Biochemist: The target is a DUF1232 domain-containing protein from Alphaproteobacteria: MTNPSTPTLKVEFELSESDLAFFRDRLDKAREDRADLDESRITAGVADMISKALASNPPEFVRSRLGQLGPLIGMLDDADWKLEGEDRERVLNALAYFSDPEDLIPDATPGIGYVDDAIMIELVAGGLAPELEAYADFVAHREDLKTPEATEMPPLEDVRKVMQNRMRRRRGRAKAGGSWGHSTGSVHHYF

The starting antibody Fv, with heavy (HC) and light (LC) chains each numbered sequentially, is: VH: QVQLLQSGAELVRPGASVTLSCKASGYTFTDYAMHWVKQTPVRGLDWIGAFVPIADLSASNQKVKGRAILTADKSSSTAYMELRSLTSEDSAVYYCTRDRNGTDKDVWGTGTTVTVSS VL: DVLMTQTPLSLPVSLGGQASISCRSSQSLLYGNTYDLLEWYLQKPGQSPKLLIYKVSNRASGVPDRFSGSGSGTDFTLKISRVETEDLGVYYCFQSRQLPYTFGGGTKLEIK

Predicted starting complex, target first:
């Protein structure tokens, strides 16, 4: 394609507190329905959902967001990251919604149903942004340790502790419910 | 054309590990999940697991729990299955297959025969 | 696990005749209230499996219209009209509704 002026459509909208309550209620219901399931059932259900959704060849805005769920599963399974306790439960609870197709927002019309699910992924990823950022930095450091120039880099165990402490501090600020005095129009940490 | 080229036959001892490869061509590797299927004369076809490249994510059958590690190299469009702690029950033909629509496995590899013998 | 039961195990047929293969699942294969996740594969001797039918009744590209699938829920059927020599081999049903995914035991189609 040689025409750089091919138009794209950008859609932007703000979710009200009542709109967010709708999505939050569905996340809460899924968490309650999954309270007795073991981790392997939740993670396998999410992997199955992602696989099926990707195989339907969805639009790029959905595909890219489905990819955001992968690191959440990855950090649960990463033996070096050693995610445990409340930190682990937060990730499992956030994933519970995606582990059962019956919980997904139904829509017979392709595209529209994808928008609802993309919103839910954004809410989950946004609510776990401290976890995702800390884990991504940890993984990047682990890869850097594999190079010959890594002899003076911090040991992986020390980096894990630093990243997880940072994660918890950022999460604590969000849980404290600090007033938002900034511009609106984006999804913020609801977890 | 879409092709899945599998690595050659493996003869291994009990307790060892083996890594099978499946090189994809003719499509965008990260757009589709890759599945692995085991075949023996007695049990027929058994699903082993799947890897989802865009999410860097795998799921596997509990029968192989902890022993099967599914990975991929996106830059070479190659899927891998490492099977650890082999026993004679792991002697089989192993196929990779592409999941086109979440509802069908439209392309299959040629299969890799693994023989586990003491 | 979802148990997939195929019958018969062996199905002798005359060239030009009809064949019917049954697949029964221990649980519903309905996904999202929209379609059943049931597929049919044919494996000819010395070859890899090949997709025939997906979502119960949809023929894969290049599959002749003498192959047809039907059923819903837990009971599914593959029918082959006017059987030809290239149809011989082992037929498998497969469910991808619930992990772990499972195959039926296979049905060998052979000439009388």
């Amino acid at each position: 394609m040689t025409n750089p002026s091919t138009p794209t459509l950008k859609v932007e909208f703000e979710l009200s507190e009542s709109d967010l309550a709708f999505f939050r209620d569905r996340l809460d219901k899924a968490r309650e329905d999954r309270a007795d399931l073991d981790e392997s059932r939740i993670t396998a259900g999410v992997a199955d959902m992602i696989s099926k959704a990707l195989a339907s060849n969805p639009p790029e805005f959905v595909r890219s967001r489905l990819g955001q769920l992968g690191p959440l599963i990855g950090m649960l399974d990463d033996a070096d990251w050693k995610l445990e306790g409340e930190d682990r439960e937060r990730v499992l609870n956030a994933l519970a919604y995606f582990s059962d197709p019956e919980d997904l927002i139904p829509d017979a019309t392709p595209g529209i149903g994808y928008v609802d699910d993309a919103i839910m992924i954004e809410l989950v990823a946004g609510g776990l942004a401290p976890e995702l950022e800390a884990y991504a930095d940890f993984v990047a450091h682990r890869e850097d340790l594999k190079t010959p120039e890594a002899t003076e880099m911090p040991p992986l165990e020390d980096v894990r502790k630093v990243m997880q402490n940072r994660m918890r501090r950022r999460r604590g600020r969000a849980k404290a419910g600090g007033s938002w005095g900034h511009s609106t129009g984006s999804v913020h940490h609801y977890f | 054309q879409v092709q899945l080229l599998q690595s050659g036959a493996e003869l291994v001892r009990p307790g060892a590990s083996v890594t099978l490869s499946c090189k994809a061509s003719g499509y965008t590797f990260t757009d589709y999940a890759m599945h692995w299927v085991k075949q023996t004369p007695v049990r027929g076809l058994d699903w082993i697991g799947a890897f989802v490249p865009i999410a860097d994510l795998s799921a596997s059958n509990q029968k192989v729990k902890g022993r099967a590690i599914l990975t991929a190299d996106k830059s070479s469009s190659t899927a891998y299955m490492e099977l650890r702690s082999l026993t004679s029950e792991d002697s089989a033909v192993y196929y990779c297959t592409r999941d086109r629509n979440g509802t069908d496995k439209d392309v299959w590899g040629t299969g890799t025969t693994v023989t586990v013998s003491s | 696990d979802v148990l997939m039961t195929q019958t018969p195990l062996s199905l002798p047929v005359s060239l030009g005749g009809q064949a019917s293969i049954s697949c029964r699942s221990s649980q519903s294969l309905l996904y999202g209230n929209t379609y059943d996740l049931l597929e049919w594969y044919l494996q000819k001797p010395g070859q890899s499996p090949k997709l025939l039918i997906y979502k119960v009744s949809n023929r894969a590209s290049g599959v002749p219209d003498r192959f047809s699938g039907s059923g819903s829920g837990t009971d599914f059927t593959l029918k082959i009209s006017r059987v030809e020599t290239e149809d011989l081999g082992v037929y498998y049903c497969f469910q991808s509704r619930q992990l772990p995914y499972t195959f039926g035991g296979g049905t060998k189609l052979e000439i009388k």

Structural biologist: All the structures and binding effects discussed here are predicted, not measured.

Biochemist: LC Y31 rests against target K52 and P101. Is LC Y31E predicted to improve on the starting design?

Structural biologist: No, it is a large step backward, with no reliable binding pose. Glutamate could pair with lysine, but apparently cannot replace the ring's broad packing surface.

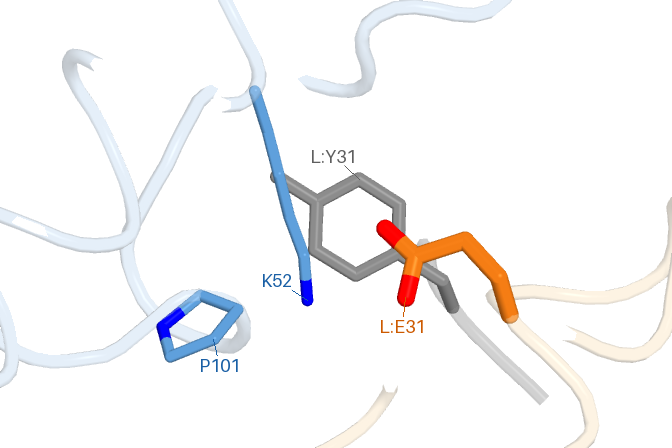
LC Y31E beside target K52 and P101, with the old side chain gray, the new one orange and target residues blue. In every panel, a dashed line is a polar contact in that particular model; only those that persist from model to model count as bonds in the text.

Biochemist: HC I54 contacts target L54 and R63. After HC I54R, how well does the antibody bind?

Structural biologist: Probably about as well, so the starting design remains the current lead. Arginine still touches target L54 and forms a salt bridge with E60, but repulsion from nearby R63 may cancel that gain.

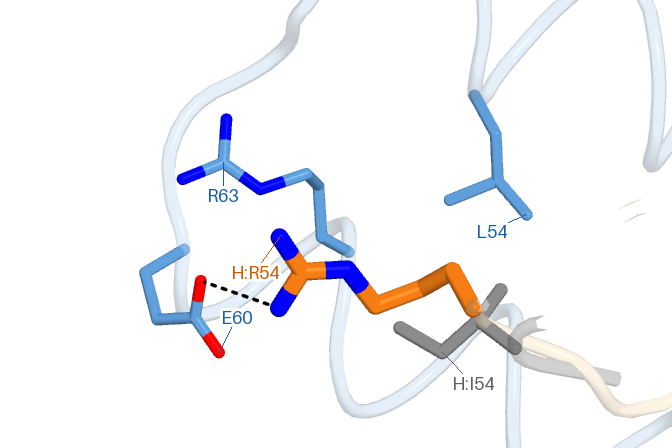
HC I54R with target L54, E60 and R63.

Biochemist: LC L37 lies against target K52. LC L37Y would impair recognition. True?

Structural biologist: Not true; predicted recognition improves, making this the current lead. Tyrosine meets the same lysine, and its flat ring may support that long side chain better. The pose also shifts, so the cause may not be local.

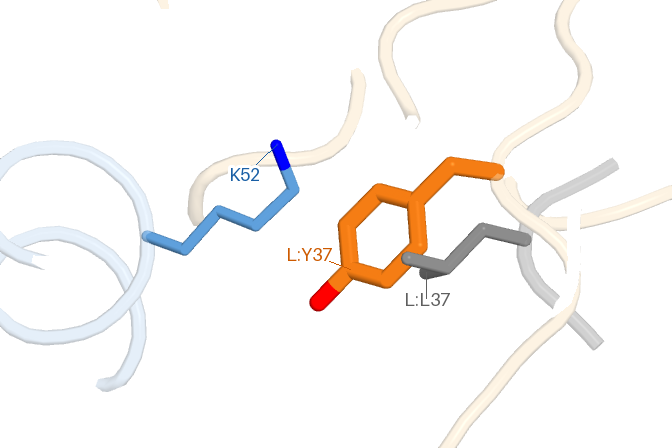
LC L37Y with target K52.

Biochemist: HC A55 grazes target I50, G67, G70 and P71, while the LC S96 backbone hydrogen-bonds to target K52. Is HC A55T with LC S96E a predicted improvement?

Structural biologist: No, a step backward. No dependable pose emerges, so contacts cannot explain the loss or assign it to either mutation.

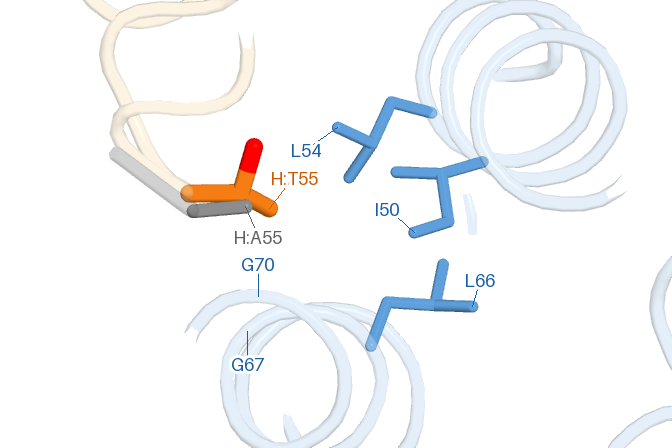
HC A55T with target I50, L54, L66, G67 and G70.

Biochemist: HC V52 only brushes target I50, S51 and L54, and HC G102 hardly reaches target A55. How is binding after HC V52I and HC G102L?

Structural biologist: Probably much better, and both enter the current lead. Isoleucine settles against target I50 and leucine against target P110. HC I54 gains target G67, and HC D31 presses against target R63 while nearing the like-charged E60; HC L57 loses target I50. Added nonpolar burial plausibly helps, though this variant cannot divide the credit.

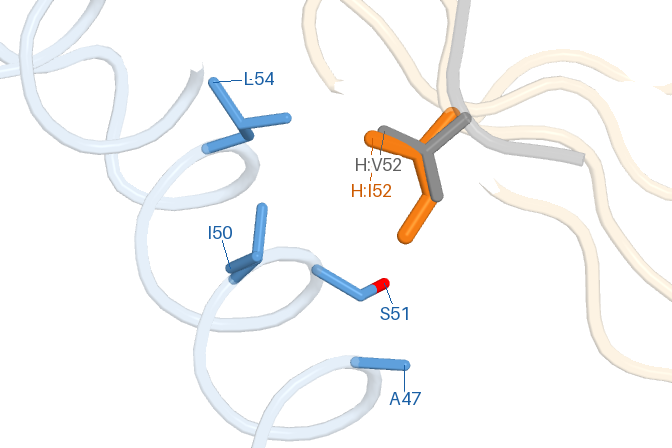
HC V52I with target A47, I50, S51 and L54.

Biochemist: HC I52 contacts target I50, and LC L99 sits against target A44 and D48. HC I52V with LC L99N would impair recognition. True?

Structural biologist: True, predicted recognition suffers. Valine loses target I50 and only skims S51 and L54. Asparagine retains target A44 and makes a backbone hydrogen bond to D48, which LC Y101 now leans on. Reduced hydrophobic packing at either position could be responsible.

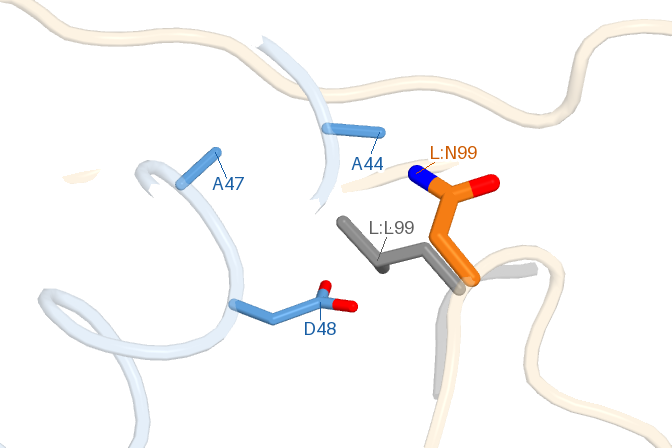
LC L99N with target A44, A47 and D48.

Biochemist: LC G32 lightly touches target P101 and E102, and LC L99 still meets target A44 and D48. Is LC G32T with LC L99K expected to beat the current lead?

Structural biologist: No, it falls far behind. Threonine contacts target P101 and L104, while lysine forms a salt bridge with target D48 and hydrogen bonds to A47, D48 and S51. These attractive contacts don't explain the loss. Burying a charge or sacrificing glycine's flexibility might.

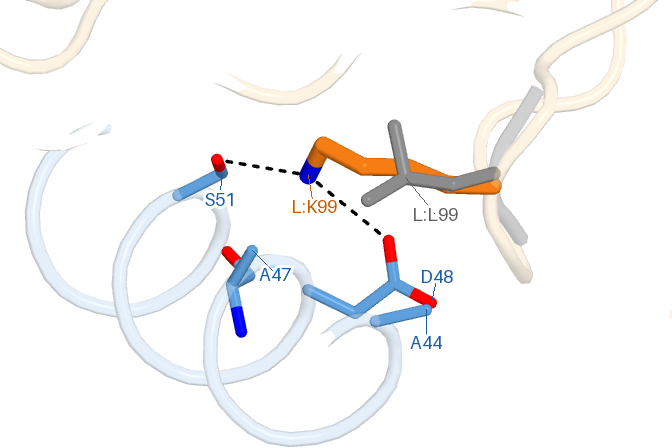
LC L99K with target A44, A47, D48 and S51.

Biochemist: LC Y37 leans on target K52, which also hydrogen-bonds to the LC R97 backbone. How well does the variant with LC Y37F and LC R97K bind?

Structural biologist: Probably about as well as before, so neither is kept. Both interactions persist, suggesting that the tyrosine hydroxyl is dispensable and the backbone bond tolerates a similar side chain.

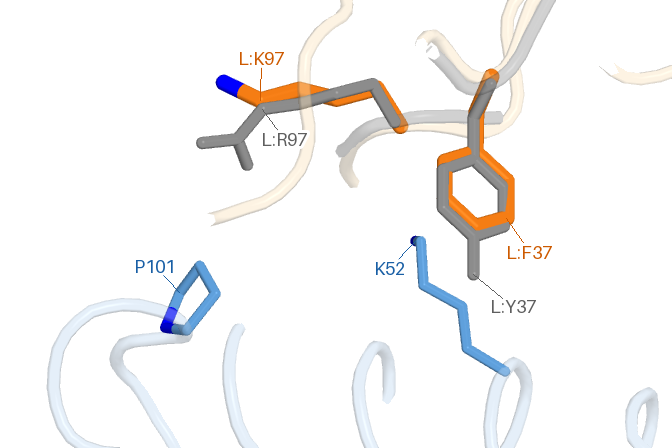
LC R97K and LC Y37F with target K52 and P101.

Biochemist: HC I54 contacts target L54, R63 and G67, and LC L99 contacts target A44 and D48. HC I54Y with LC L99N would weaken recognition. True?

Structural biologist: True, and the predicted loss is large. Tyrosine keeps the same neighbors and asparagine behaves as before, but packing disappears between HC D31 and target R63, and between HC N101 and target N57. The bulky ring may displace nearby loops, although its effect isn't isolated.

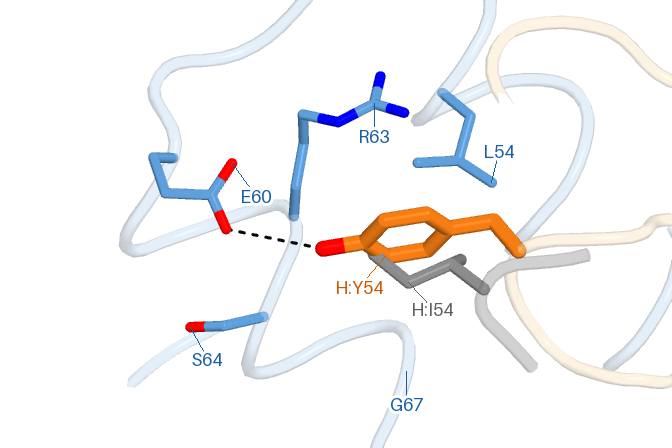
HC I54Y with target L54, E60, R63, S64 and G67.

Biochemist: HC D31 lies against target R63 in a salt bridge, near E60, and the LC R97 backbone bonds to target K52. Do predictions favor HC D31T with LC R97F?

Structural biologist: No, this is far worse, and the antibody cannot be placed with confidence. Threonine cannot form the salt bridge, a plausible cost, but phenylalanine could also contribute.

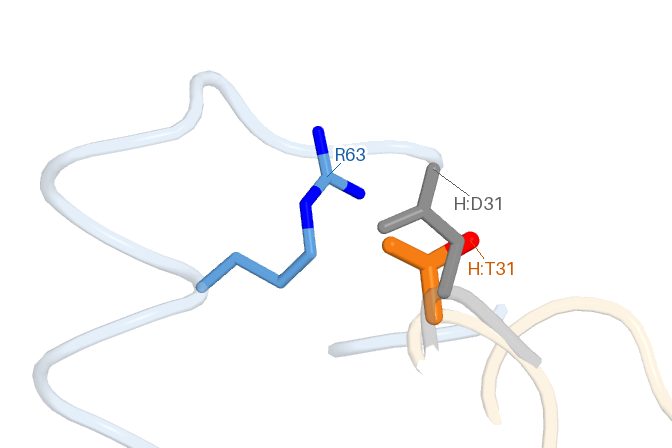
HC D31T with target R63, the variant overlaid on the earlier design's pose.

Biochemist: Returning to HC I54, against target L54, R63 and G67, how is binding after HC I54S alone?

Structural biologist: Probably weaker. Serine scarcely reaches target L54 and G67, and HC D31 and HC N101 again lose packing. The position seems to need aliphatic bulk, which isoleucine and arginine's long stem both supply.

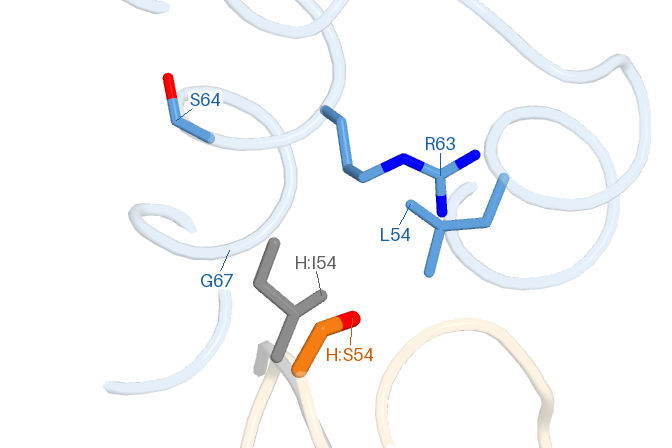
HC I54S with target L54, R63, S64 and G67.

Biochemist: HC D31 pairs with target R63, while HC A55 skims target I50, L66, G67 and G70. HC D31L with HC A55G would impair recognition. True?

Structural biologist: True, predicted recognition drops sharply. Leucine touches target R63 without a salt bridge, and glycine grazes only target G67 and G70. HC I52 loses target I50, HC N101 moves from target N57 to A55, and HC L102 picks up target N57. The missing charge pair is again a suspect, though glycine may also loosen its loop.

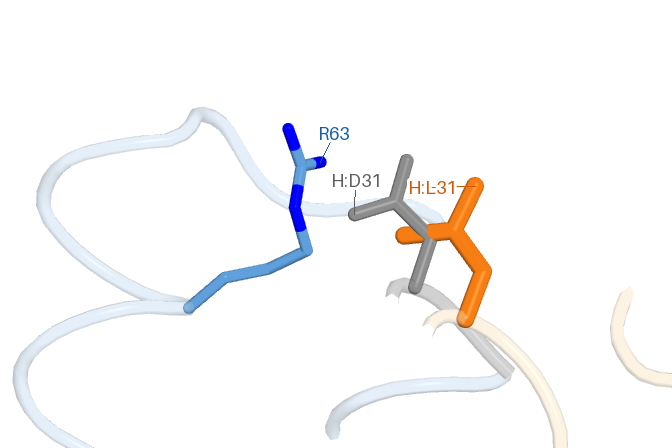
HC D31L with target R63.

Biochemist: HC A55 has those same faint contacts, and LC Y31 rests on target K52, P101 and L104. Is HC A55S with LC Y31M predicted to improve on the current lead?

Structural biologist: No, it is a major setback, without a trustworthy pose. The resemblance to LC Y31E suggests that the ring matters, but serine's contribution cannot be separated.

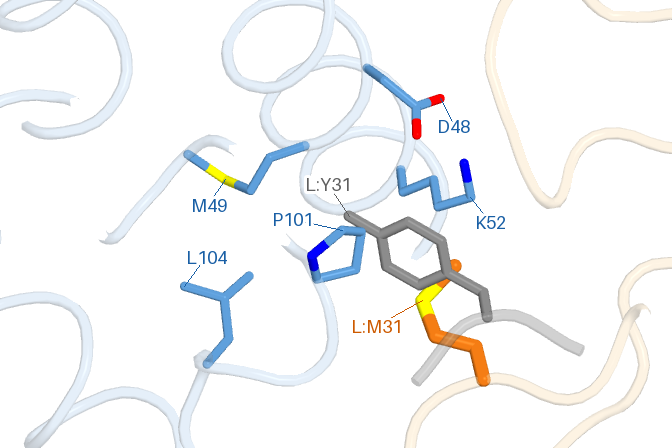
LC Y31M with target D48, M49, K52, P101 and L104.

Biochemist: HC L102 touches target P110. After HC L102K, how well does the antibody bind?

Structural biologist: Probably about equally well, so leucine stays. Lysine instead lies along target S56 and N57, with a hydrogen bond between its backbone and that of target A55. One set of contacts apparently compensates for the other.

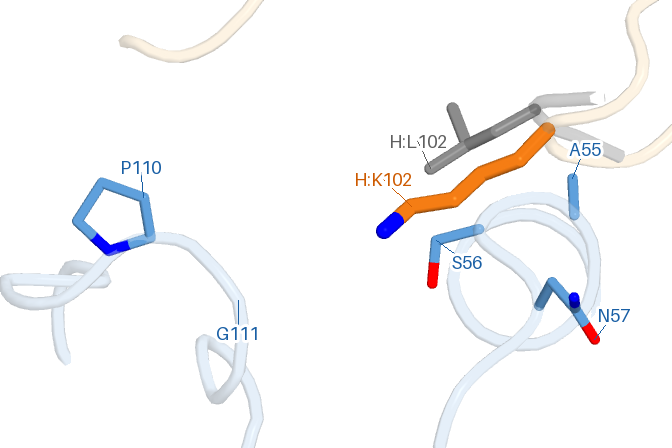
HC L102K with target A55, S56, N57, P110 and G111.

Biochemist: HC I52 nestles against target I50. HC I52T would impair recognition. True?

Structural biologist: True, recognition is expected to weaken. Threonine loses target I50 and merely brushes S51 and L54. HC N101 trades target N57 for A55, and LC L99 loses target A44. Threonine is probably too short and polar for this hydrophobic spot.

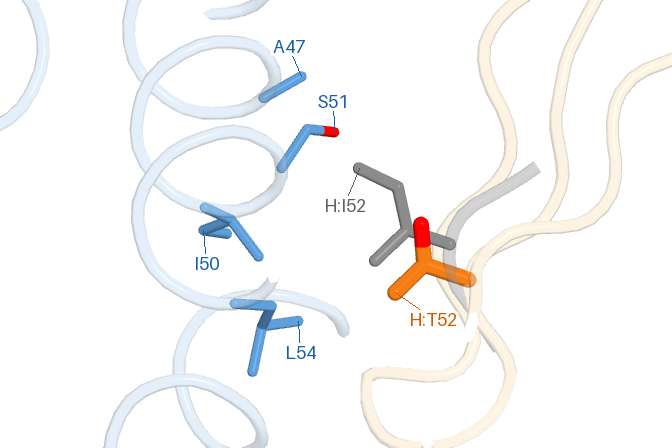
HC I52T with target A47, I50, S51 and L54.

Biochemist: Neither HC S58 nor LC N58 touches the target consistently. Is HC S58P with LC N58D a predicted improvement?

Structural biologist: Yes, and both join the current lead. Neither new residue makes a lasting contact, but HC A55 now sits against target G67, and LC Y101 against target D48. The effect looks indirect, perhaps through proline restraining its loop or aspartate altering the electrostatics; either mutation could be responsible.

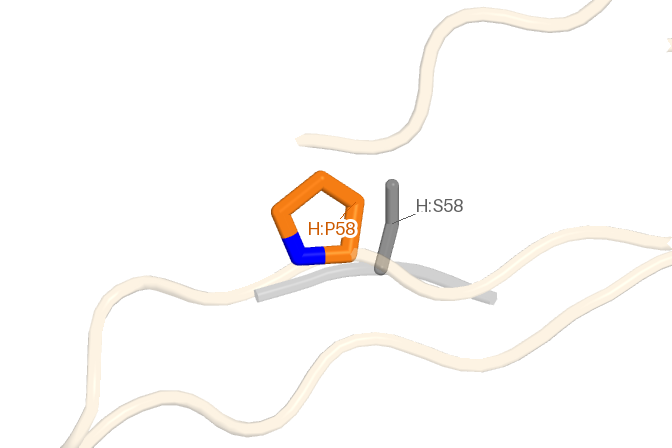
HC S58P, with no target residue close enough to draw.

Biochemist: HC L57 contacts target A47 and I73, while LC G32 grazes target P101 and E102. How is binding after HC L57M and LC G32F?

Structural biologist: Probably much weaker. Methionine keeps leucine's partners and adds target I50 and G70, and phenylalanine meets target P101, so contacts alone don't explain it. As with LC G32T, replacing glycine might strain the loop, but neither variant isolates that change.

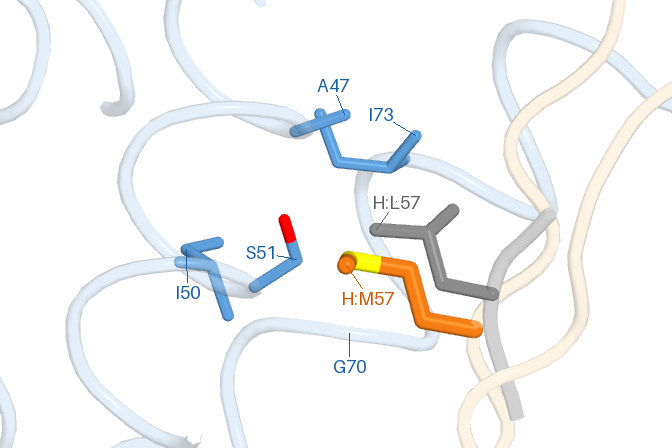
HC L57M with target A47, I50, S51, G70 and I73.

Biochemist: Which design comes out best overall?

Structural biologist: The one carrying HC V52I, S58P and G102L with LC L37Y and N58D. It is predicted to bind far better than the start, with a confidently modelled interface: VH: QVQLLQSGAELVRPGASVTLSCKASGYTFTDYAMHWVKQTPVRGLDWIGAFIPIADLPASNQKVKGRAILTADKSSSTAYMELRSLTSEDSAVYYCTRDRNLTDKDVWGTGTTVTVSS VL: DVLMTQTPLSLPVSLGGQASISCRSSQSLLYGNTYDYLEWYLQKPGQSPKLLIYKVSDRASGVPDRFSGSGSGTDFTLKISRVETEDLGVYYCFQSRQLPYTFGGGTKLEIK

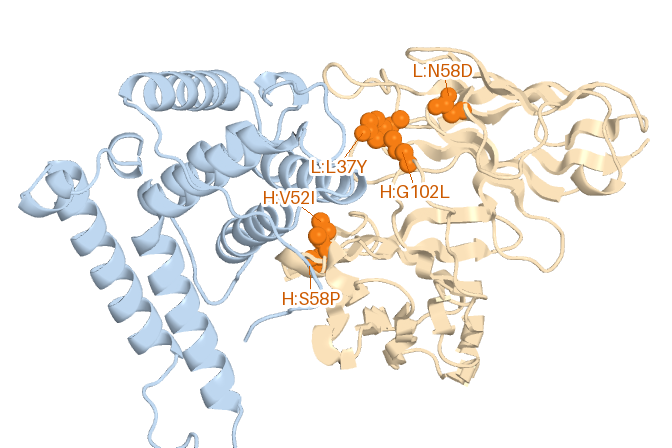
The final complex, with the target pale blue, the binder pale orange and side chains that differ from the start as orange spheres.

Biochemist: What does this target want from a binder?

Structural biologist: The predictions favor aliphatic side chains against its helices: HC I52 at target A47, I50 and S51, HC I54 at target L54, R63 and G67, HC L57 at target A47 and I73, and LC L99 at target A44, A47 and D48. They also favor acidic HC D31 opposite target R63, and aromatic rings at LC 31 and 37 around target K52. The LC S96 and R97 backbones hydrogen-bond to that lysine, while LC Y101 bonds to target D48. HC N101 rests on target A55 and N57, HC 102 accepts leucine or lysine, and the HC P58 and LC D58 pair appears to help indirectly.

They argue against small polar residues at HC 52 or 54 and glutamate at LC 31. With less certainty, because the mutations come in pairs, they discourage removing the charge at HC 31, placing a ring at HC 54, making LC 99 polar, or replacing the small HC A55 and LC G32. Extra contacts alone do not ensure better predicted binding.